The surface this binder covers is an exposed beta strand and its neighboring loops and strands, a mix of acidic and hydrophobic side chains on a urease accessory protein from Microbacteriaceae. Every structure and outcome here is a computed view of the interface, with nothing measured at the bench.

The target sequence is: MAVRAGDPRAHVDLVVGSLAPRLVSRTSNSAHVAVSAAGMLLLGGDVVHVEVDVGPDSTLELEDVGGTVAYPATGAASRWTLDARVGSGGTLLWRALPLVVAEGARVERRTELGLDTGARAVIRETIVLGRQGESGGTLTSQVSIADADGPVLFETLEVDGSAPEPGVLGPARVLDAVVAVGFRPGAEPGAMQLDQPGAVARHLGDQTHESRLDDVWARWSTGARSLGGVVAPAPASGGSPPREVEARSIE

The starting minibinder, 64 residues long, is: MEKFESVKEAINYLVKKYKPFLYTYVPSEDKRTYYVTITTKDKILEFVVKLIDGEAWLIKEEES

Predicted structure:
């Protein structure tokens, strides 16, 4: 899927495939797109490939509204790949709902993100090992992020909900993360700082609602969106929204 | 201090030795230093890998 700034509205190209994207809203330089896996399932041998192209000075917010369950595989592992490019001064906001890795499932996940000069991204990823009452399957997830000056971050997650061996996740069944790159996100205690502008906040626990990363995602995505419109941020209607933890400025 | 043919080989050595469920490496701005974090169920370990004359040198840093 792709977004480019336009007058009076951004140009948005959506392709229906393994994901069912739906345009929620757009402005002249931004789009909010909701996606869900068709059938909300990931079966053994399934291949999901998502291509994202964010144009210069444009913002794309992708929201996974359904979540996904990976089911037991008798053959090849299922594969999920994301290839994303963010054009100069562009912004990608990706909020994934949980991927549940059911017992006996085998999932290979790969994320590749390229940032052009002045581009930024915030990505939320949540993995749950097992449905209620089961141990969970296996997952390998690799993340590679680069900008115009070269590599920024590499990360690999390898979990097996059934194995008691070292290198297996301890008692936690939920792995939750927010990754910010291309800008300095607001302070968060315990977040890993990147050498270049960026940070990773992570939660390991038993249940998804125990994570405070909803608030981190909201704060970091708001920061990224503000930088994405540095010259002309969107005005708030009649002032700051009431009860918002972090209000957008009005000029 | 141990020498490897590449940063990837140094990372593979650490992964085989510690068997983490999560590992992260972050290059420095000049791409000559890699900050490596190894996470196991029990602890988080930090290492530095430096590229010197086309070779990767693993520098052991103590855990905190």
């Amino acid at each position: 899927m792709a977004v480019r700034a336009g007058d009076p509205r951004a140009h948005v190209d959506l392709v229906v495939g393994s994901l069912a994207p739906r345009l929620v809203s757009r402005t002249s330089n931004s789009a909010h797109v909701a996606v869900s896996a068709a059938g909300m399932l990931l079966l053994g041998g399934d291949v999901v490939h998502v291509e994202v192209d964010v144009g210069p000075d444009s913002t794309l917010e992708l929201e996974d509204v359904g979540g996904t369950v990976a089911y037991p595989a008798t053959g090849a592992a299922s594969r999920w790949t994301l290839d994303a490019r963010v054009g100069s001064g562009g912004t990608l906001l990706w909020r994934a709902l949980p991927l549940v890795v059911a017992e006996g499932a085998r999932v290979e996940r790969r994320t590749e993100l390229g940032l052009d000069t002045g581009a930024r991204a915030v990505i939320r990823e949540t993995i749950v090992l097992g449905r209620q009452g089961e141990s969970g399957g296996t997952l390998t997830s690799q993340v590679s992020i680069a900008d115009a000056d070269g590599p920024v971050l590499f990360e690999t997650l390898e979990v097996d909900g059934s194995a008691p061996e070292p290198g297996v996740l301890g008692p936690a069944r939920v792995l939750d993360a927010v990754v910010a790159v291309g800008f300095r996100p607001g302070a968060e205690p315990g977040a890993m700082q990147l050498d270049q502008p960026g940070a990773v906040a992570r939660h390991l626990g038993d249940q998804t609602h125990e994570s405070r990363l909803d608030d981190v995602w909201a704060r970091w995505s708001t920061g990224a969106r503000s930088l994405g419109g540095v010259v002309a941020p969107a005005p708030a209607s009649g002032g700051s929204p009431p009860r918002e933890v972090e209000a957008r400025s009005i000029e | 201090m141990e020498k490897f043919e590449s940063v990837k080989e140094a990372i593979n050595y650490l992964v085989k030795k510690y068997k983490p469920f999560l590992y992260t490496y972050v290059p420095s701005e000049d791409k000559r230093t890699y900050y490596v974090t190894i996470t196991t169920k029990d602890k988080i370990l930090e290492f530095v890998v430096k590229l010197i004359d086309g070779e990767a040198w693993l520098i052991k840093e103590e855990e905190s």

The binder's second strand pairs with the target's strand: binder F21, Y23 and Y25 make backbone hydrogen bonds to target E158, T156 and F154. The following binder loop, carrying E29 and K31, lies near target D195 and P151. Each round mutates the parent sequence, meaning the best design so far.

What happens with F21->M/E29->I? The modelled interaction gets weaker, and the parent sequence stays. Binder M21 touches target V168, L169 and L204 just as phenylalanine does, while binder I29 keeps the backbone hydrogen bond to target D195 and adds packing against D195 and Q196. These contacts do not explain the setback, and either mutation could be responsible.

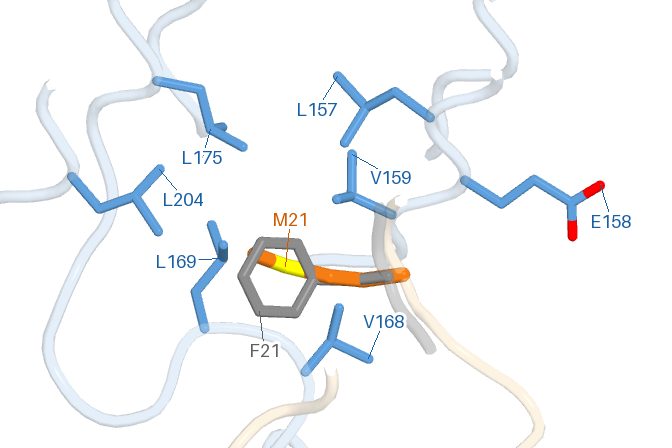
F21->M is shown near target V168, L169 and L204, with the old side chain gray, the new one orange and target residues blue. In every panel, a dashed line is a polar contact in that particular model; the text follows the consensus of the predictions, so the two can differ.

How does K19->I/F21->V fare? It is predicted to be severely damaging and is dropped. Binder position 19 has no lasting target contact with either side chain. Valine at 21 preserves the strand pairing and touches target L169, but loses V168 and L204. It is plausibly too short for this hydrophobic patch, although K19->I may share the blame.

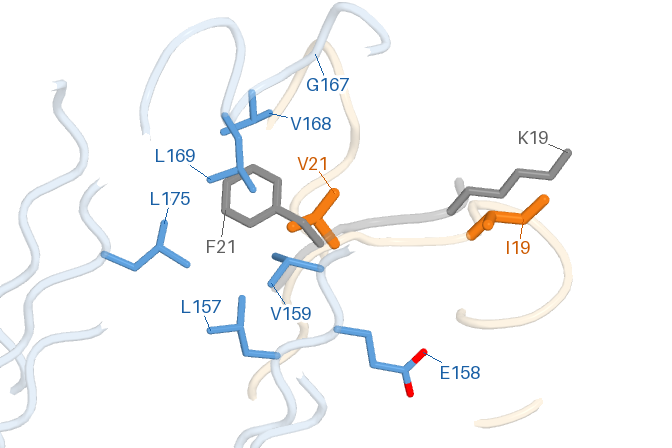
K19->I/F21->V appears with target G167, V168 and L169.

Does Y35->K, on the binder's third strand, make a difference? The model sees essentially none, so the parent sequence keeps tyrosine. The ring rests against target D195, whereas lysine finds no steady partner, and binder F21 also loses target V168. Placing a positive charge near an aspartate does not guarantee a salt bridge.

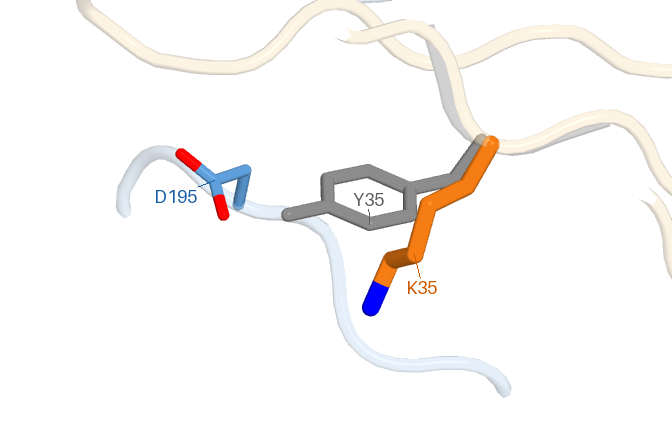
Y35->K is drawn beside target D195.

What about reversing a charge in the binder's loop with E29->R? This is predicted to be advantageous and gives a new parent sequence. Arginine retains the backbone hydrogen bond to target D195, forms salt bridges with D147 and D149, and hydrogen bonds to Q196. Binder K31 shifts its hydrogen bond from the backbone of target P151 to that of D149. A long, hydrogen-donating side chain probably suits this acidic corner better than another carboxylate.

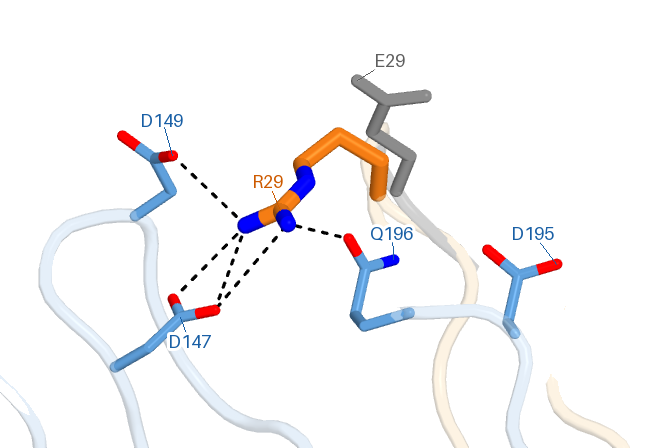
E29->R is shown among target D147, D149, D195 and Q196.

Where does F21->Y/K31->S leave the design? It is about as likely to bind as before, by the model, and neither mutation is kept. Binder Y21 holds target V159, L169 and L175 but lets go of V168 and L204. Binder S31 only grazes target P151, giving up lysine's packing and its hydrogen bond to D149, and binder Y35 leaves target D195. The contacts alone do not explain why these losses cost so little.

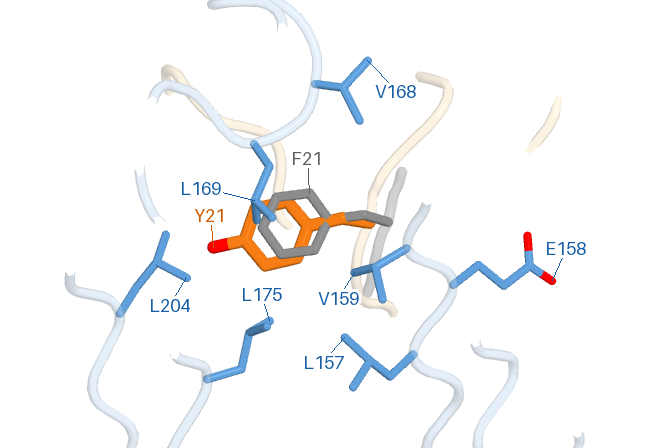
F21->Y is pictured with target V159, V168, L169, L175 and L204.

What follows from trimming a binder loop residue with K41->A? The mutation is predicted to be tolerated, with no gain to carry forward. Lysine lies against target G167, while alanine merely brushes V168 and G170. Elsewhere, binder R29 trades its salt bridge with target D149 for a hydrogen bond to that residue's backbone. The lysine at 41 appears dispensable.

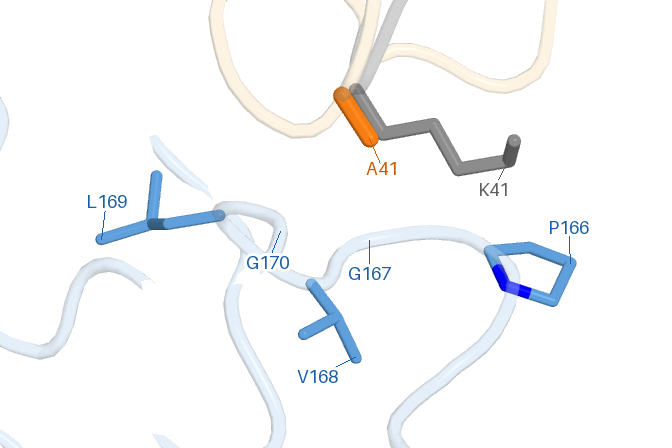
K41->A appears beside the target loop from P166 to G170.

And P27->F, near the end of the binder's pairing strand? The modelled interaction gets much weaker, so proline stays. Proline sits against target P151 and V152. Phenylalanine keeps both, reaches L153 and F154, and adds a backbone hydrogen bond with V152, though binder K31 loses its packing on target P151. The contacts hardly account for so large a fall. Perhaps proline's restricted backbone helps shape the strand as it enters the loop.

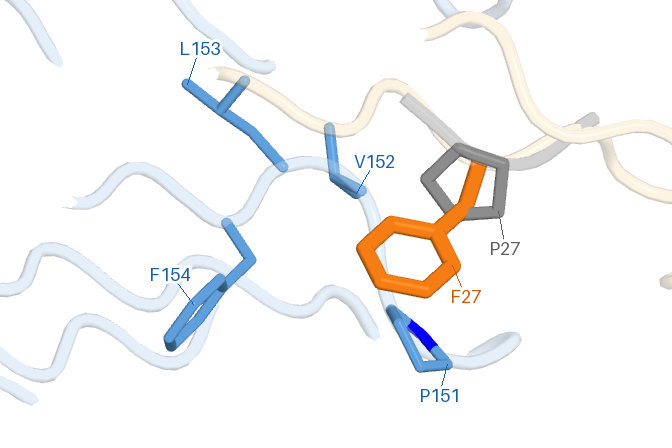
P27->F is drawn with target P151, V152, L153 and F154.

What does the model make of Y23->W/K31->Y? It finds the design more likely to bind, and both mutations enter the parent sequence. Binder W23 keeps the pairing with target T156 and extends its packing to E158. Binder Y31 lies on target G150 and P151, as lysine does, and hydrogen bonds to their backbones as well as that of D149. Broad rings may cover this surface better, but the round cannot separate their contributions.

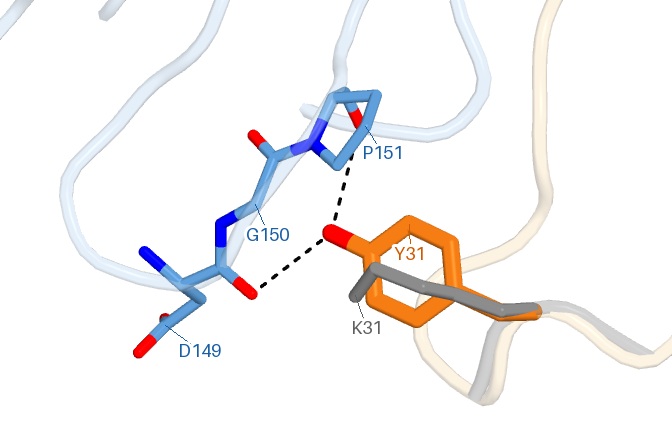
K31->Y is shown with target D149, G150 and P151.

How does R29->Q/K41->M compare? The prediction is about level, and the parent sequence stands. Binder Q29 loses the salt bridges to target D147 and D149, instead resting on D195 and hydrogen bonding to its backbone. Binder M41 settles against target L169, where lysine only skims the loop. The salt bridges therefore seem replaceable: methionine may compensate, or part of arginine's earlier benefit may come from simply removing glutamate's charge.

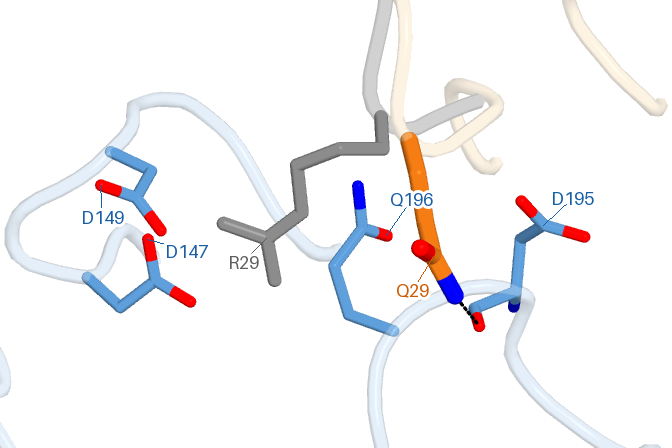
R29->Q is pictured among target D147, D149, D195 and Q196.

What comes of mutating strand neighbors with Y25->L/V26->Y? The modelled interaction gets stronger, and the pair is carried forward. Binder L25 keeps its backbone bond to target F154 but gives up the packing there, which binder W23 takes over while leaving target E158. Binder Y26 lies against target M192 and L194, where valine meets L194 and D195. Better hydrophobic coverage is a reasonable explanation, though neither mutation is tested alone.

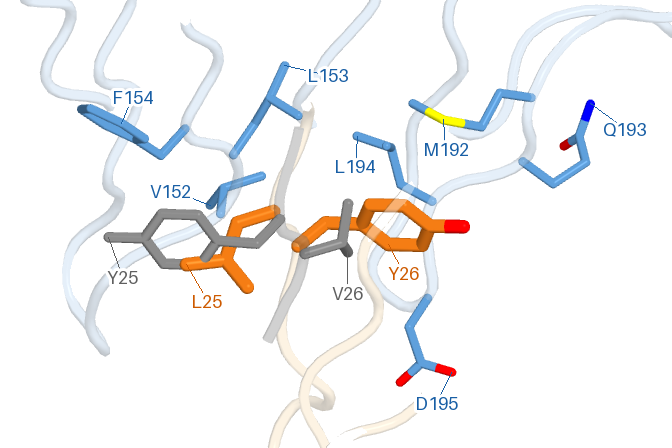
Y25->L/V26->Y appears with target F154, M192, L194 and D195.

Does T37->V/T39->Y, on the binder's third strand, shift the balance? It is predicted to be neutral and is not retained. Binder V37 makes fuller contact with target M192 than threonine does, while Y39 just reaches target R202 and L204 from a position with no previous steady contact. Binder T24 loses target L153. These positions seem peripheral to the interface.

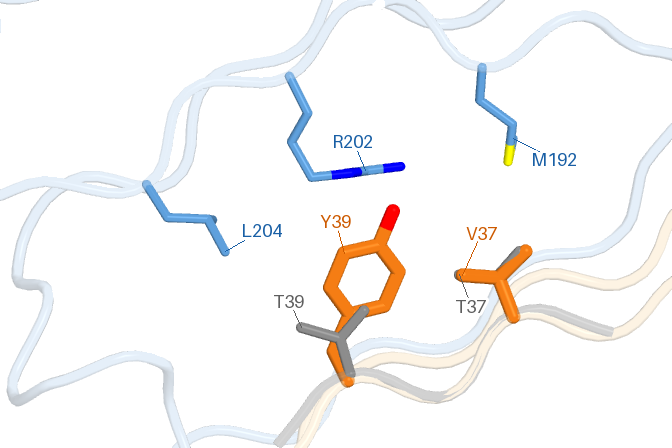
T37->V/T39->Y is drawn near target M192, R202 and L204.

What is the effect of F21->Y/Y31->A? The design is less likely to bind, by the model, and is set aside. Binder Y21 loses target G167, V168 and L204. Alanine at 31 gives up all of tyrosine's contacts with target D149, G150 and P151, and binder R29 loses its salt bridge to D149. Since F21->Y is tolerated in an earlier pairing, suspicion falls on Y31->A, but the parent sequence has changed since then.

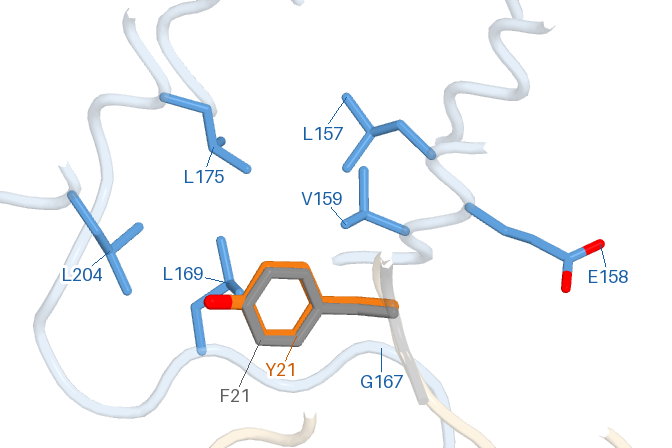
F21->Y is shown beside target V159, G167, L169, L175 and L204.

Which way does F21->E/R29->K go? It is predicted to be damaging, leaving the parent sequence unchanged. Binder E21 retains the strand pairing and hydrogen bonds to the backbone of target V168, but its packing shrinks to V159. Binder K29, although positive, makes neither of arginine's salt bridges. A carboxylate among hydrophobic residues is the likelier problem, since it is costly to strip of water and the glutamine round manages without those bridges.

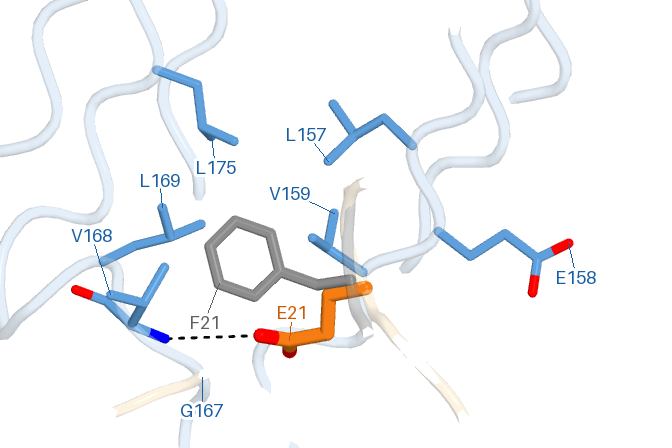
F21->E is pictured with target V159, V168, L169 and L175.

What happens when the binder carries F21->R/L22->D? The model finds it far less likely to bind, and both mutations are discarded. In the parent sequence, F21 occupies the hydrophobic patch and L22 lies against target E155, L157 and R202. The mutant cannot be placed reliably, so its contacts are unknown. Charging both positions presumably disrupts this end of the interface.

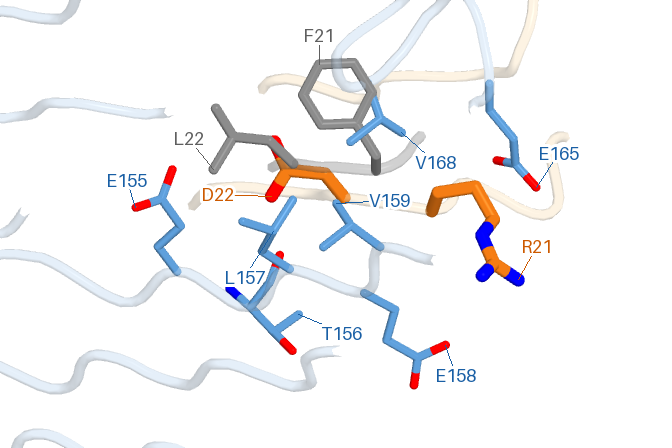
F21->R/L22->D appears with target E155, L157, E158 and V159.

And how does K60->F, in a loop near the binder's C terminus, turn out? The modelled interaction is essentially unchanged, and lysine remains. Neither side chain makes a lasting contact with the target, which probably explains the indifference.

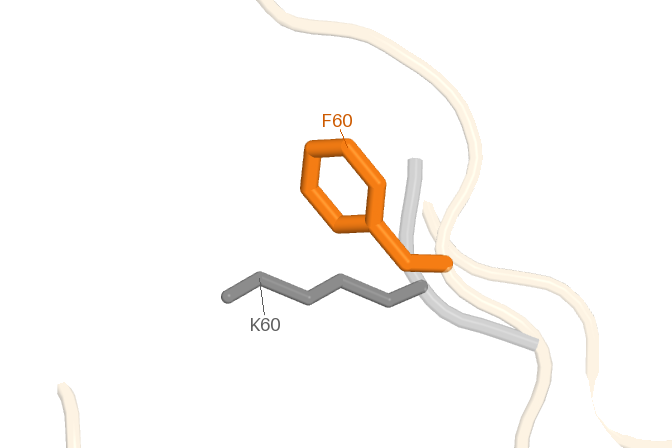
K60->F is shown with no target residue close enough to draw.

The best design overall is thus the parent sequence carrying Y23->W/Y25->L/V26->Y/E29->R/K31->Y. By the model it is far more likely to bind than the starting design, and its interface is predicted with confidence.

Its sequence is: MEKFESVKEAINYLVKKYKPFLWTLYPSRDYRTYYVTITTKDKILEFVVKLIDGEAWLIKEEES

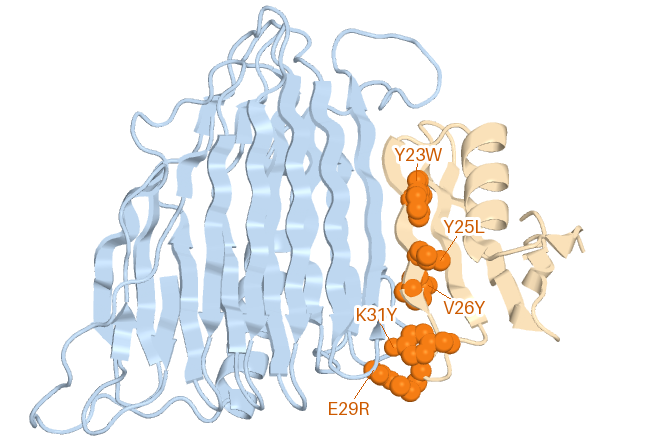
The whole final complex is shown with the target pale blue, the binder pale orange and the side chains that differ from the start as orange spheres.

So what does this target want from a binder? The predictions favor a strand whose backbone at positions 21, 23 and 25 pairs with target E158, T156 and F154. They favor an aromatic ring at binder 21 for the patch around target V159, L169 and L175, with leucine beside it at 22 and proline at 27 against target P151 and V152. Broad rings also do well at binder 23 over target F154 and T156, at 26 on target M192 and L194, and at 31 along target D149 to P151, although these, like leucine at 25, enter only through paired mutations. At binder 29, arginine is favored over glutamate beside target D147 and D149, and glutamine is tolerated alongside K41->M.

The predictions argue against phenylalanine at binder 27 and, on the evidence of paired mutations, against small or charged residues at 21, aspartate at 22 and alanine at 31. The mutations tried at binder 35, 37, 39, 41 and 60 bring no predicted gain, so the model's preferences center on the pairing strand and the loop that follows it.